A binder for this SiaC family regulatory phosphoprotein domain-containing protein, from Cytophagales, faces a problem of mixed chemistry. The site is largely helical, with acidic and basic side chains set among nonpolar patches and bordered by strands and loops. Covering it means displacing water from polar groups that then need new partners.

Target sequence: MNDLSIKGYACSPTVYFNDQTGELTLDGEYYQEYDVAFFKPVYDWLDGYLRKKGRKITVNLKLSHLNSSARRRIDQILECLQDYHTSHKGKVMVKWFYFDTDTKEEGIELAETFNNLPIHVLPV

Starting antibody Fv: VH: EVKLEESGGGLVQPGGSMKLSCVASRFDFFLFRLNWVRQSPEKGLEWVAQIKDKDLGYATHYAESVKGRFTISRDDSKSSVYLQMNNLRAEDTGIYYCTGVIKSNWGQGTLVTVSA VL: DIVMTQAAPSVPVTPGESVSISCRSSKSDSDKSSDLKLYWFLQRPGQSPQLLIYRASNRYSGVPDRFSGSGSGTAFTLRISRVEAEDVGVYYCMQLQQDPSTFGAGTKLELK

Folding the sequences together gives this model.
Amino acid sequence: MNDLSIKGYACSPTVYFNDQTGELTLDGEYYQEYDVAFFKPVYDWLDGYLRKKGRKITVNLKLSHLNSSARRRIDQILECLQDYHTSHKGKVMVKWFYFDTDTKEEGIELAETFNNLPIHVLPV
Amino acid sequence: EVKLEESGGGLVQPGGSMKLSCVASRFDFFLFRLNWVRQSPEKGLEWVAQIKDKDLGYATHYAESVKGRFTISRDDSKSSVYLQMNNLRAEDTGIYYCTGVIKSNWGQGTLVTVSA
Amino acid sequence: DIVMTQAAPSVPVTPGESVSISCRSSKSDSDKSSDLKLYWFLQRPGQSPQLLIYRASNRYSGVPDRFSGSGSGTAFTLRISRVEAEDVGVYYCMQLQQDPSTFGAGTKLELK
């Protein structure tokens, strides 16, 4: 399959998922309402990518201003990645990048929520 | 893969002291804020104390019912959180759990019985 | 402190039926995405509590899809469709909107 590249806008992040390296990046603010047109390609790519066993995946999350809809979308991504990792189909590492107190708190909450997934909460 | 194991409970007389320990199997323990929560038939689940992470100065917070009697502490190098309980009362009887902020993981707890 | 009220101390149910468990908060969330900090737990007999629902409506990892959460403002509901024998236990709600975190008194789900 090919890389996924989506250019970000004011309320939706830039997405770059590299099929060859396993580097999956979401970068930017994410508070778009009614975001199915944005999110469906992202999730469908990931779902297809995870059908193959033995992948080593690094997820880079540089997100801010998540509304409840966006947070649910991130949860869906992390759920499938955690299942992939814990079922020993492959290996996943997540890096959450923070630049202030609010983004740090979001990262810590995600790490508690997905505690079977290696989530590193890192300064930018 | 996160596991929490509480220990140190037992029988103690009113006015006595006891120290509880909880060890976590999580190498990034230092990021997390830790809580003690207790459970009794009379009061159900009740938050007892919290200790913040290093970036928040390991700040501590206590339920009103235990202020001045209980002290929460942590040792990040041992992935451990502690609860020193002094001047124990019958109403402190219960099962004590350590857990994170959203309480996604619970150990088996340790029973504290305060009885004459 | 925010008081969490679960008005029903127990609910009898026949396996295969659907049931709803209610939780009411003494203080409304002022708002938005991060303010819906309501959590549901199940404690089966002889076990520690386990997280079922986080942030009012999200199923925690490994939780069957017959569990769902909903609600807003001060009123929240846990729904269990097609109840199974393993669902027996005490259900607690908890709020994280304001320190200290507080729990409801619990609702015991019992088989008829």

Binder residues are marked HC (heavy chain) or LC (light chain), and unmarked residues are the target's. Numbering runs sequentially along each chain. All structures and binding effects here are computed predictions, not measurements.

At the outset, HC F32 lies against I108, A111 and E112, while CDR-H3 hydrogen-bonds to E112 and N115. Each variant is built on the best design so far, called the parent.

### HC D28I

HC D28I likely makes the binder looser than the parent. Both the aspartate and the isoleucine only graze I119, so this CDR-H1 swap gives up a charge without finding a nonpolar seat. Neighbouring HC F27 also loses contact with H120, which may explain the cost. The parent stays.

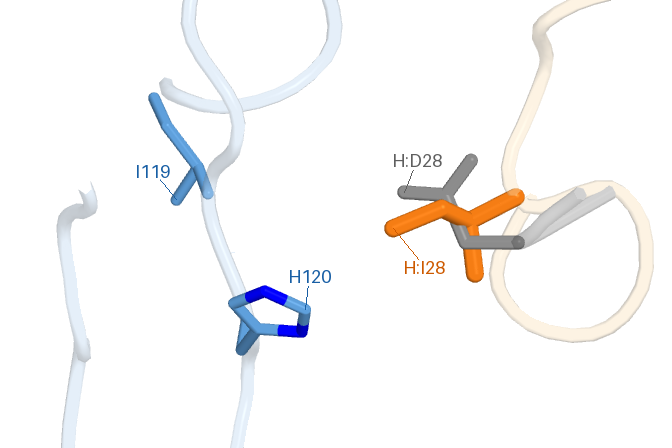
HC D28I near I119 and H120, with the old side chain gray, the new one orange and target residues blue. Throughout, dashed lines are the polar contacts of just the one model drawn; the text goes by what most predictions agree on, which may be fewer bonds.

### HC V101A and LC Y54K

Compared with the parent, the binder carrying HC V101A and LC Y54K shows a large loss of predicted affinity. In the parent, the CDR-H3 valine bonds to E112 through its backbone, and the framework tyrosine rests on D75 and T113. The variant cannot be placed reliably on the target, so its contacts are unknown and neither swap can be singled out. Both are dropped.

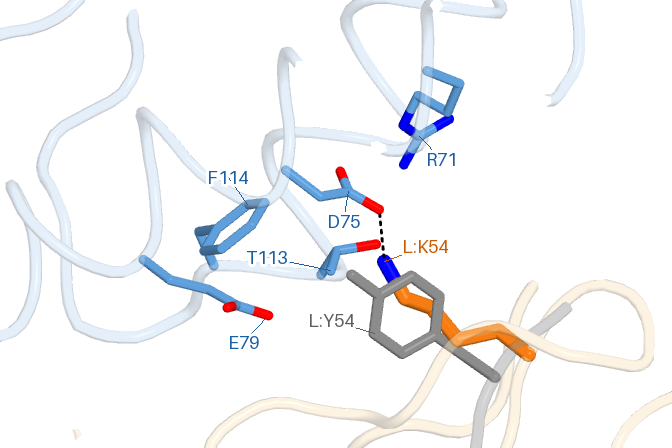
LC Y54K with R71, D75, E79, T113 and F114.

### HC L31Q

Under HC L31Q, predicted affinity barely moves. The CDR-H1 leucine lies against V121, whereas glutamine hydrogen-bonds to the backbone of I119. Elsewhere, HC D53 gains a salt bridge with K104, and LC Y39 a hydrogen bond to E109. The polar gains may simply offset the lost nonpolar contact, and the parent is unchanged.

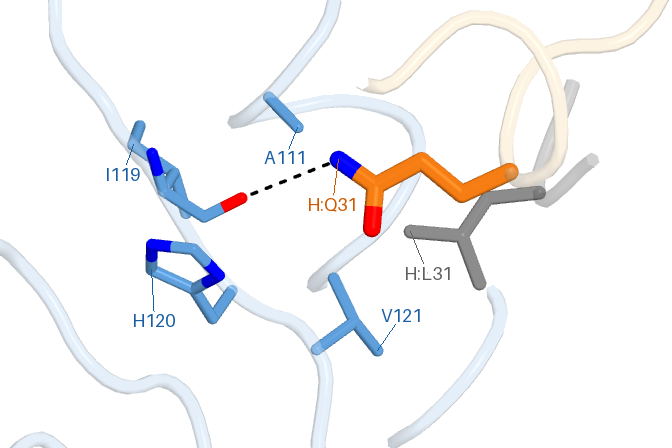
HC L31Q with A111, I119, H120 and V121.

### LC S34G and D35N

Together, LC S34G and LC D35N likely make a tighter binder than the parent. Neither original CDR-L1 residue holds a steady contact. Now the asparagine sits against S68 and hydrogen-bonds to its backbone, the glycine brushes S68, and LC Y39 bonds to E109. An amide can donate a hydrogen bond where a carboxylate cannot, and glycine may help the loop bend into place, though their shares cannot be separated. This variant becomes the parent.

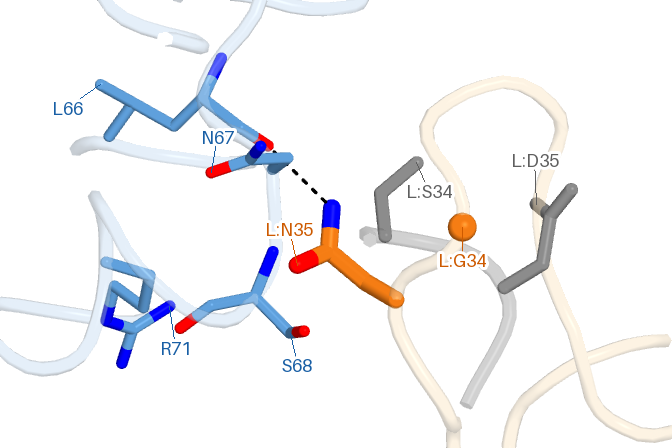
LC D35N and S34G near L66, N67, S68 and R71, with the old binder laid onto the new pose.

### HC R26L

With HC R26L, the binder shows essentially no change in predicted affinity. Leucine keeps this CDR-H1 position against N115 but gives up arginine's hydrogen bonds to the backbones of A111 and N115. HC D28 now bonds to H120, LC R55 pairs with D75 and HC V2 meets N116, while LC Y39 releases E109. The arginine's bonds appear replaceable, but the parent stands.

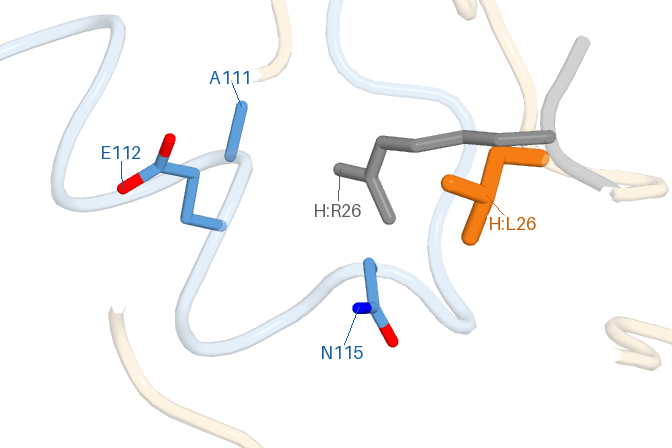
HC R26L with A111, E112 and N115.

### HC L31Q and LC L96I

Under HC L31Q with LC L96I, predicted affinity moves upward. This time glutamine retains the contact with V121 and bonds to the backbones of both I119 and V121, a good use of an amide beside a strand. HC D55 also gains a hydrogen bond to Y98. LC position 96, in CDR-L3, has no lasting contact with either side chain. Since HC L31Q alone was neutral in an earlier parent, the gain may depend on an indirect effect of the isoleucine or on the altered CDR-L1. Both swaps are carried forward.

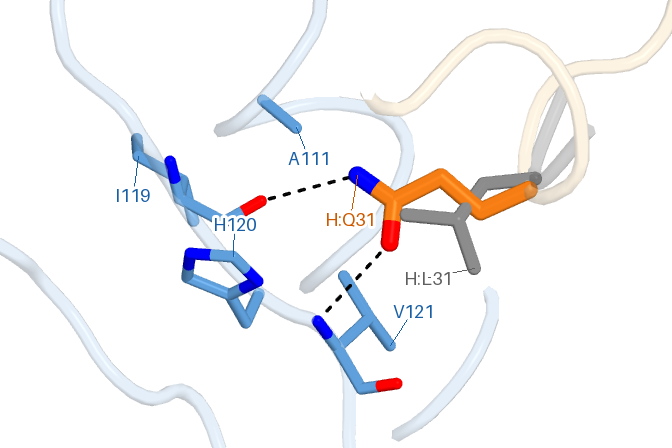
HC L31Q with A111, I119, H120 and V121.

### LC K37N

LC K37N likely loosens binding relative to the parent. The CDR-L1 lysine forms a salt bridge with E109, which the shorter, neutral asparagine hardly reaches. LC S33 picks up bonds to the backbones of L66 and S68, but LC N35 loses its bond to L66 and HC F27 leaves P118. The charge pair seems worth more than this rearrangement returns, and lysine stays.

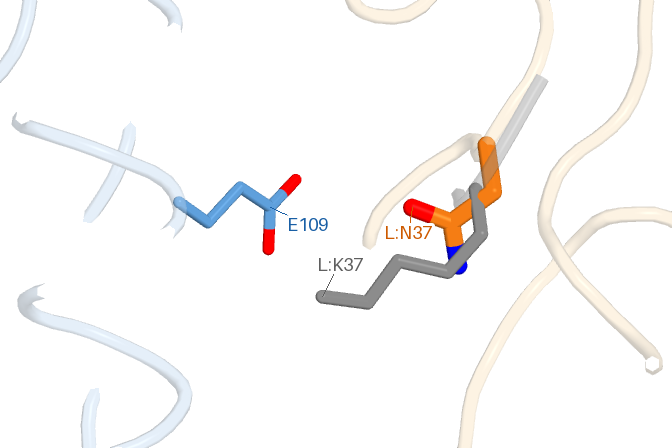
LC K37N beside E109.

### HC F27Y

The binder carrying HC F27Y shows about the same predicted affinity as the parent. Either ring at this CDR-H1 position lies against P118 and H120, and tyrosine adds a hydrogen bond to H120. That bond may only repay the hydroxyl's loss of water. The swap is not kept.

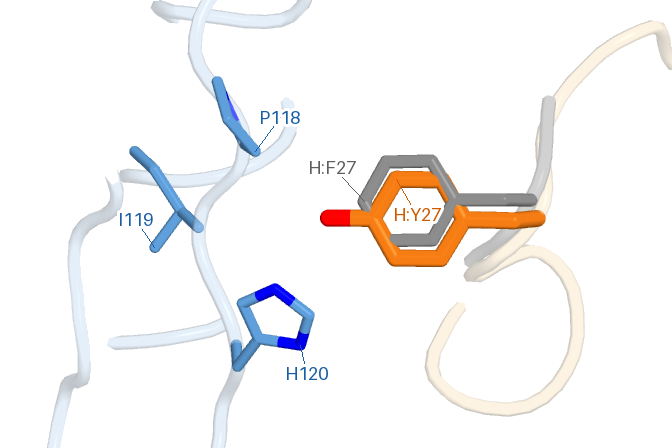
HC F27Y with P118, I119 and H120.

### LC G34A and Y54H

Under LC G34A and LC Y54H, predicted affinity falls steeply. Alanine skims L66 where glycine skimmed S68, and histidine keeps the tyrosine's contact with T113 but not with D75. New contacts appear, including LC R55 with E106 and LC N58 with D75, while the bonds from LC N35 to L66 and HC N105 to N115 disappear. A less flexible loop, a smaller and more polar ring, or both could be responsible. Neither swap is retained.

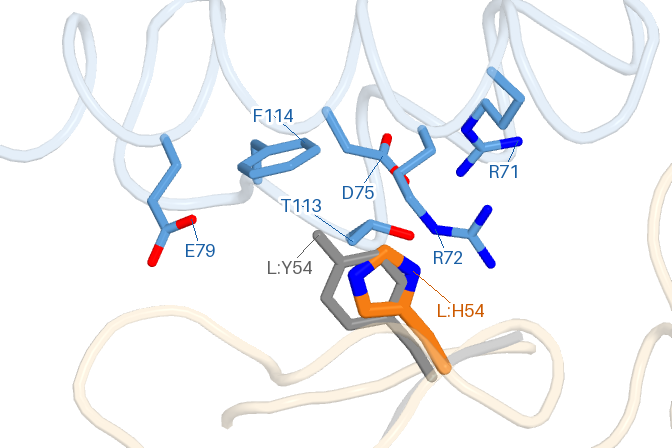
LC Y54H with R71, R72, D75, E79, T113 and F114.

### HC L56S

HC L56S likely makes the binder tighter than the parent. The CDR-H2 leucine has no stable contact, whereas serine hydrogen-bonds to K104. The gain comes even though HC D55 loses its bonds to K104 and Y98, and HC F27 slips off P118. A small hydroxyl plausibly suits the surroundings of a lysine better than an unused hydrophobic group does. This is the new parent.

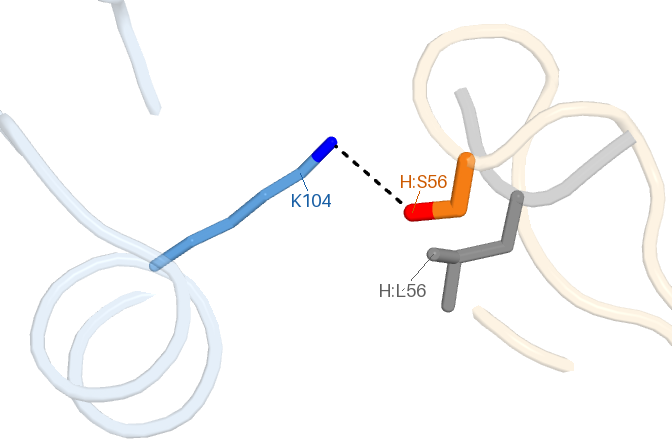
HC L56S beside K104.

### HC D55E and LC S33Y

Against the parent, the binder with HC D55E and LC S33Y shows a loss of predicted affinity. Both old residues make only glancing contacts. The longer glutamate bonds to Y98 and forms a salt bridge with K104, while the CDR-L1 tyrosine settles against H65 and L66. Despite these and other gains, HC S56 loses K104, HC R33 leaves I108 and HC I102 leaves T113. The larger side chains may disturb a better fit elsewhere, and both are discarded.

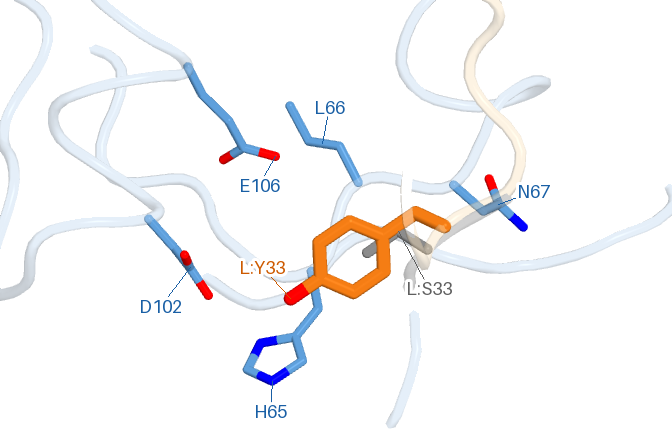
LC S33Y with H65, L66, N67, D102 and E106.

### HC D55S

Under HC D55S, predicted affinity moves downward. Serine hydrogen-bonds to K104, which the CDR-H2 aspartate only approaches, and LC Y39 bonds to E109, but HC R33 again leaves I108. A short acidic side chain may complement K104 while preserving the surrounding fit, although direct contacts do not settle this. Aspartate stays.

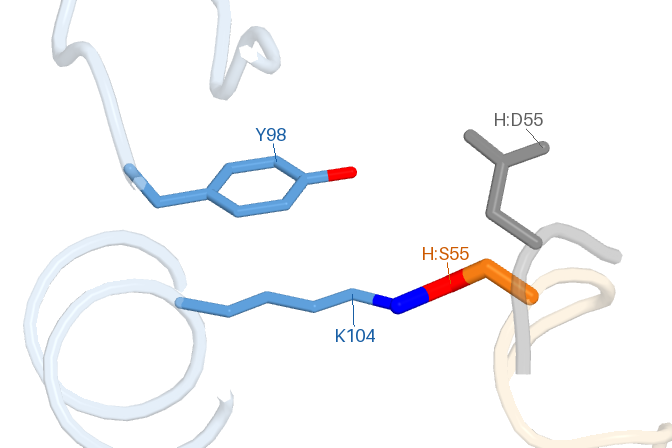
HC D55S with Y98 and K104.

### LC Y54F

LC Y54F likely leaves binding neither tighter nor looser. Phenylalanine rests on T113 just as tyrosine does, so the hydroxyl appears dispensable at this framework position. The parent keeps tyrosine.

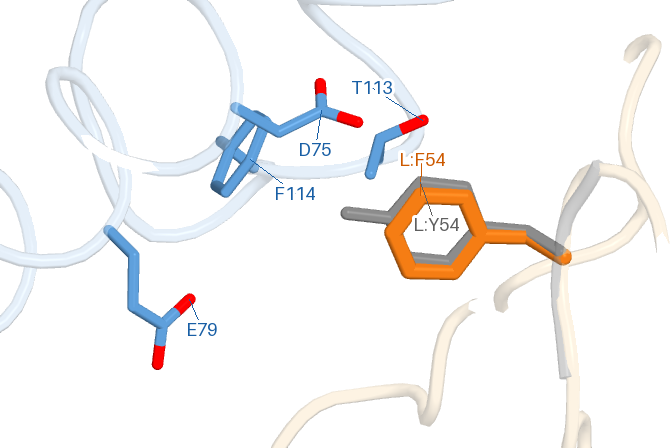
LC Y54F with D75, E79, T113 and F114.

### HC D53N and S104A

Relative to the parent, the binder carrying HC D53N and HC S104A shows a large drop in predicted affinity. In CDR-H2, asparagine forfeits the salt bridge with K104, although HC D55 takes it up. In CDR-H3, alanine cannot make serine's hydrogen bonds to N115 and the E112 backbone. HC Q31 also loses I119, and further contacts with N115 and I108 go. Either swap could account for the drop, and neither is kept.

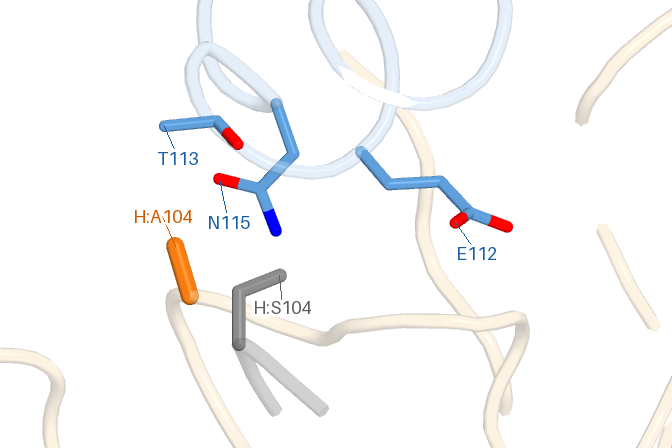
HC S104A with E112, T113 and N115.

### HC R33Y

Under HC R33Y, predicted affinity rises. The CDR-H1 arginine pairs with E105 and touches I108, but also brings positive charge close to K104. Tyrosine lies against E105 and I108 and hydrogen-bonds to E105, while HC K52 now supplies the salt bridge. The swap probably relieves repulsion while keeping the glutamate satisfied, and it is retained.

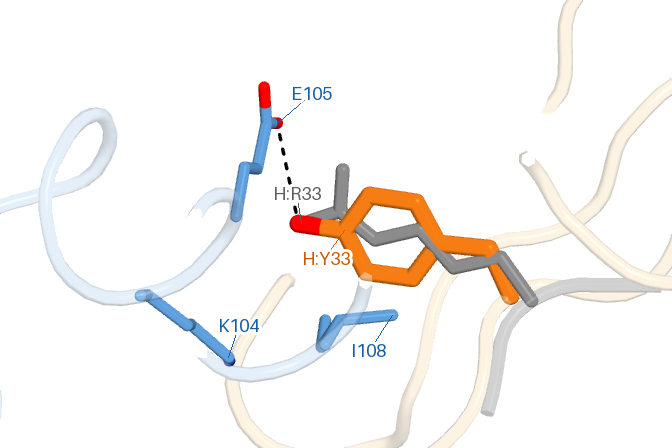
HC R33Y with K104, E105 and I108.

### The resulting design

The best design carries HC L31Q, R33Y and L56S with LC S34G, D35N and L96I. Its interface is modelled with confidence, and it is predicted to bind far better than the starting antibody.

Final sequence: VH: EVKLEESGGGLVQPGGSMKLSCVASRFDFFQFYLNWVRQSPEKGLEWVAQIKDKDSGYATHYAESVKGRFTISRDDSKSSVYLQMNNLRAEDTGIYYCTGVIKSNWGQGTLVTVSA VL: DIVMTQAAPSVPVTPGESVSISCRSSKSDSDKSGNLKLYWFLQRPGQSPQLLIYRASNRYSGVPDRFSGSGSGTAFTLRISRVEAEDVGVYYCMQIQQDPSTFGAGTKLELK

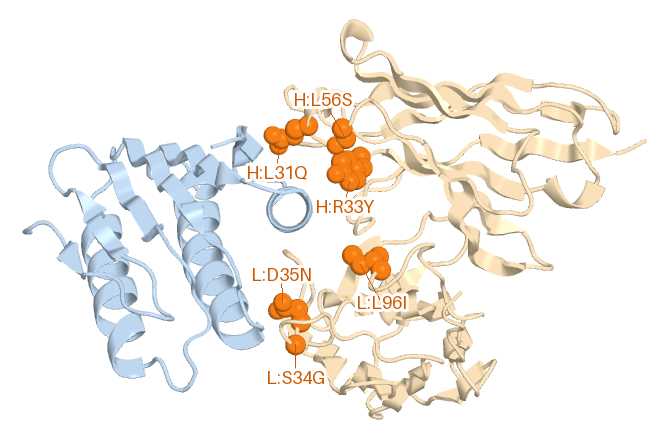
The final complex, with the target pale blue, the binder pale orange and side chains that differ from the start as orange spheres.

### What this target wants

The predictions favor aromatic side chains along the helix, with HC F32 over I108, A111 and E112, and HC Y33 at E105 and I108. Beside them, HC V101 and I102 offer backbone bonds to E112, and the small hydroxyl of HC S104 links E112 and N115. At LC position 54, either tyrosine or phenylalanine covers T113.

Charges are best matched locally: HC D53 and S56 at K104 with HC D55 nearby, HC K52 at E105, and LC K37 at E109. At the margins, the favored design offers amides to target backbone, with HC Q31 at I119 and V121, and LC N35, next to a glycine, at L66 and S68.

The predictions argue against positive charge crowding K104, shortening and neutralizing LC K37, and replacing HC D28 with isoleucine or HC D55 with serine. Lysine or histidine at LC position 54 and alanine at LC 34, HC 101 or HC 104 deserve caution, though each appears only alongside another swap. An added hydrogen bond is no guarantee of a predicted gain, especially when established contacts are lost to make it.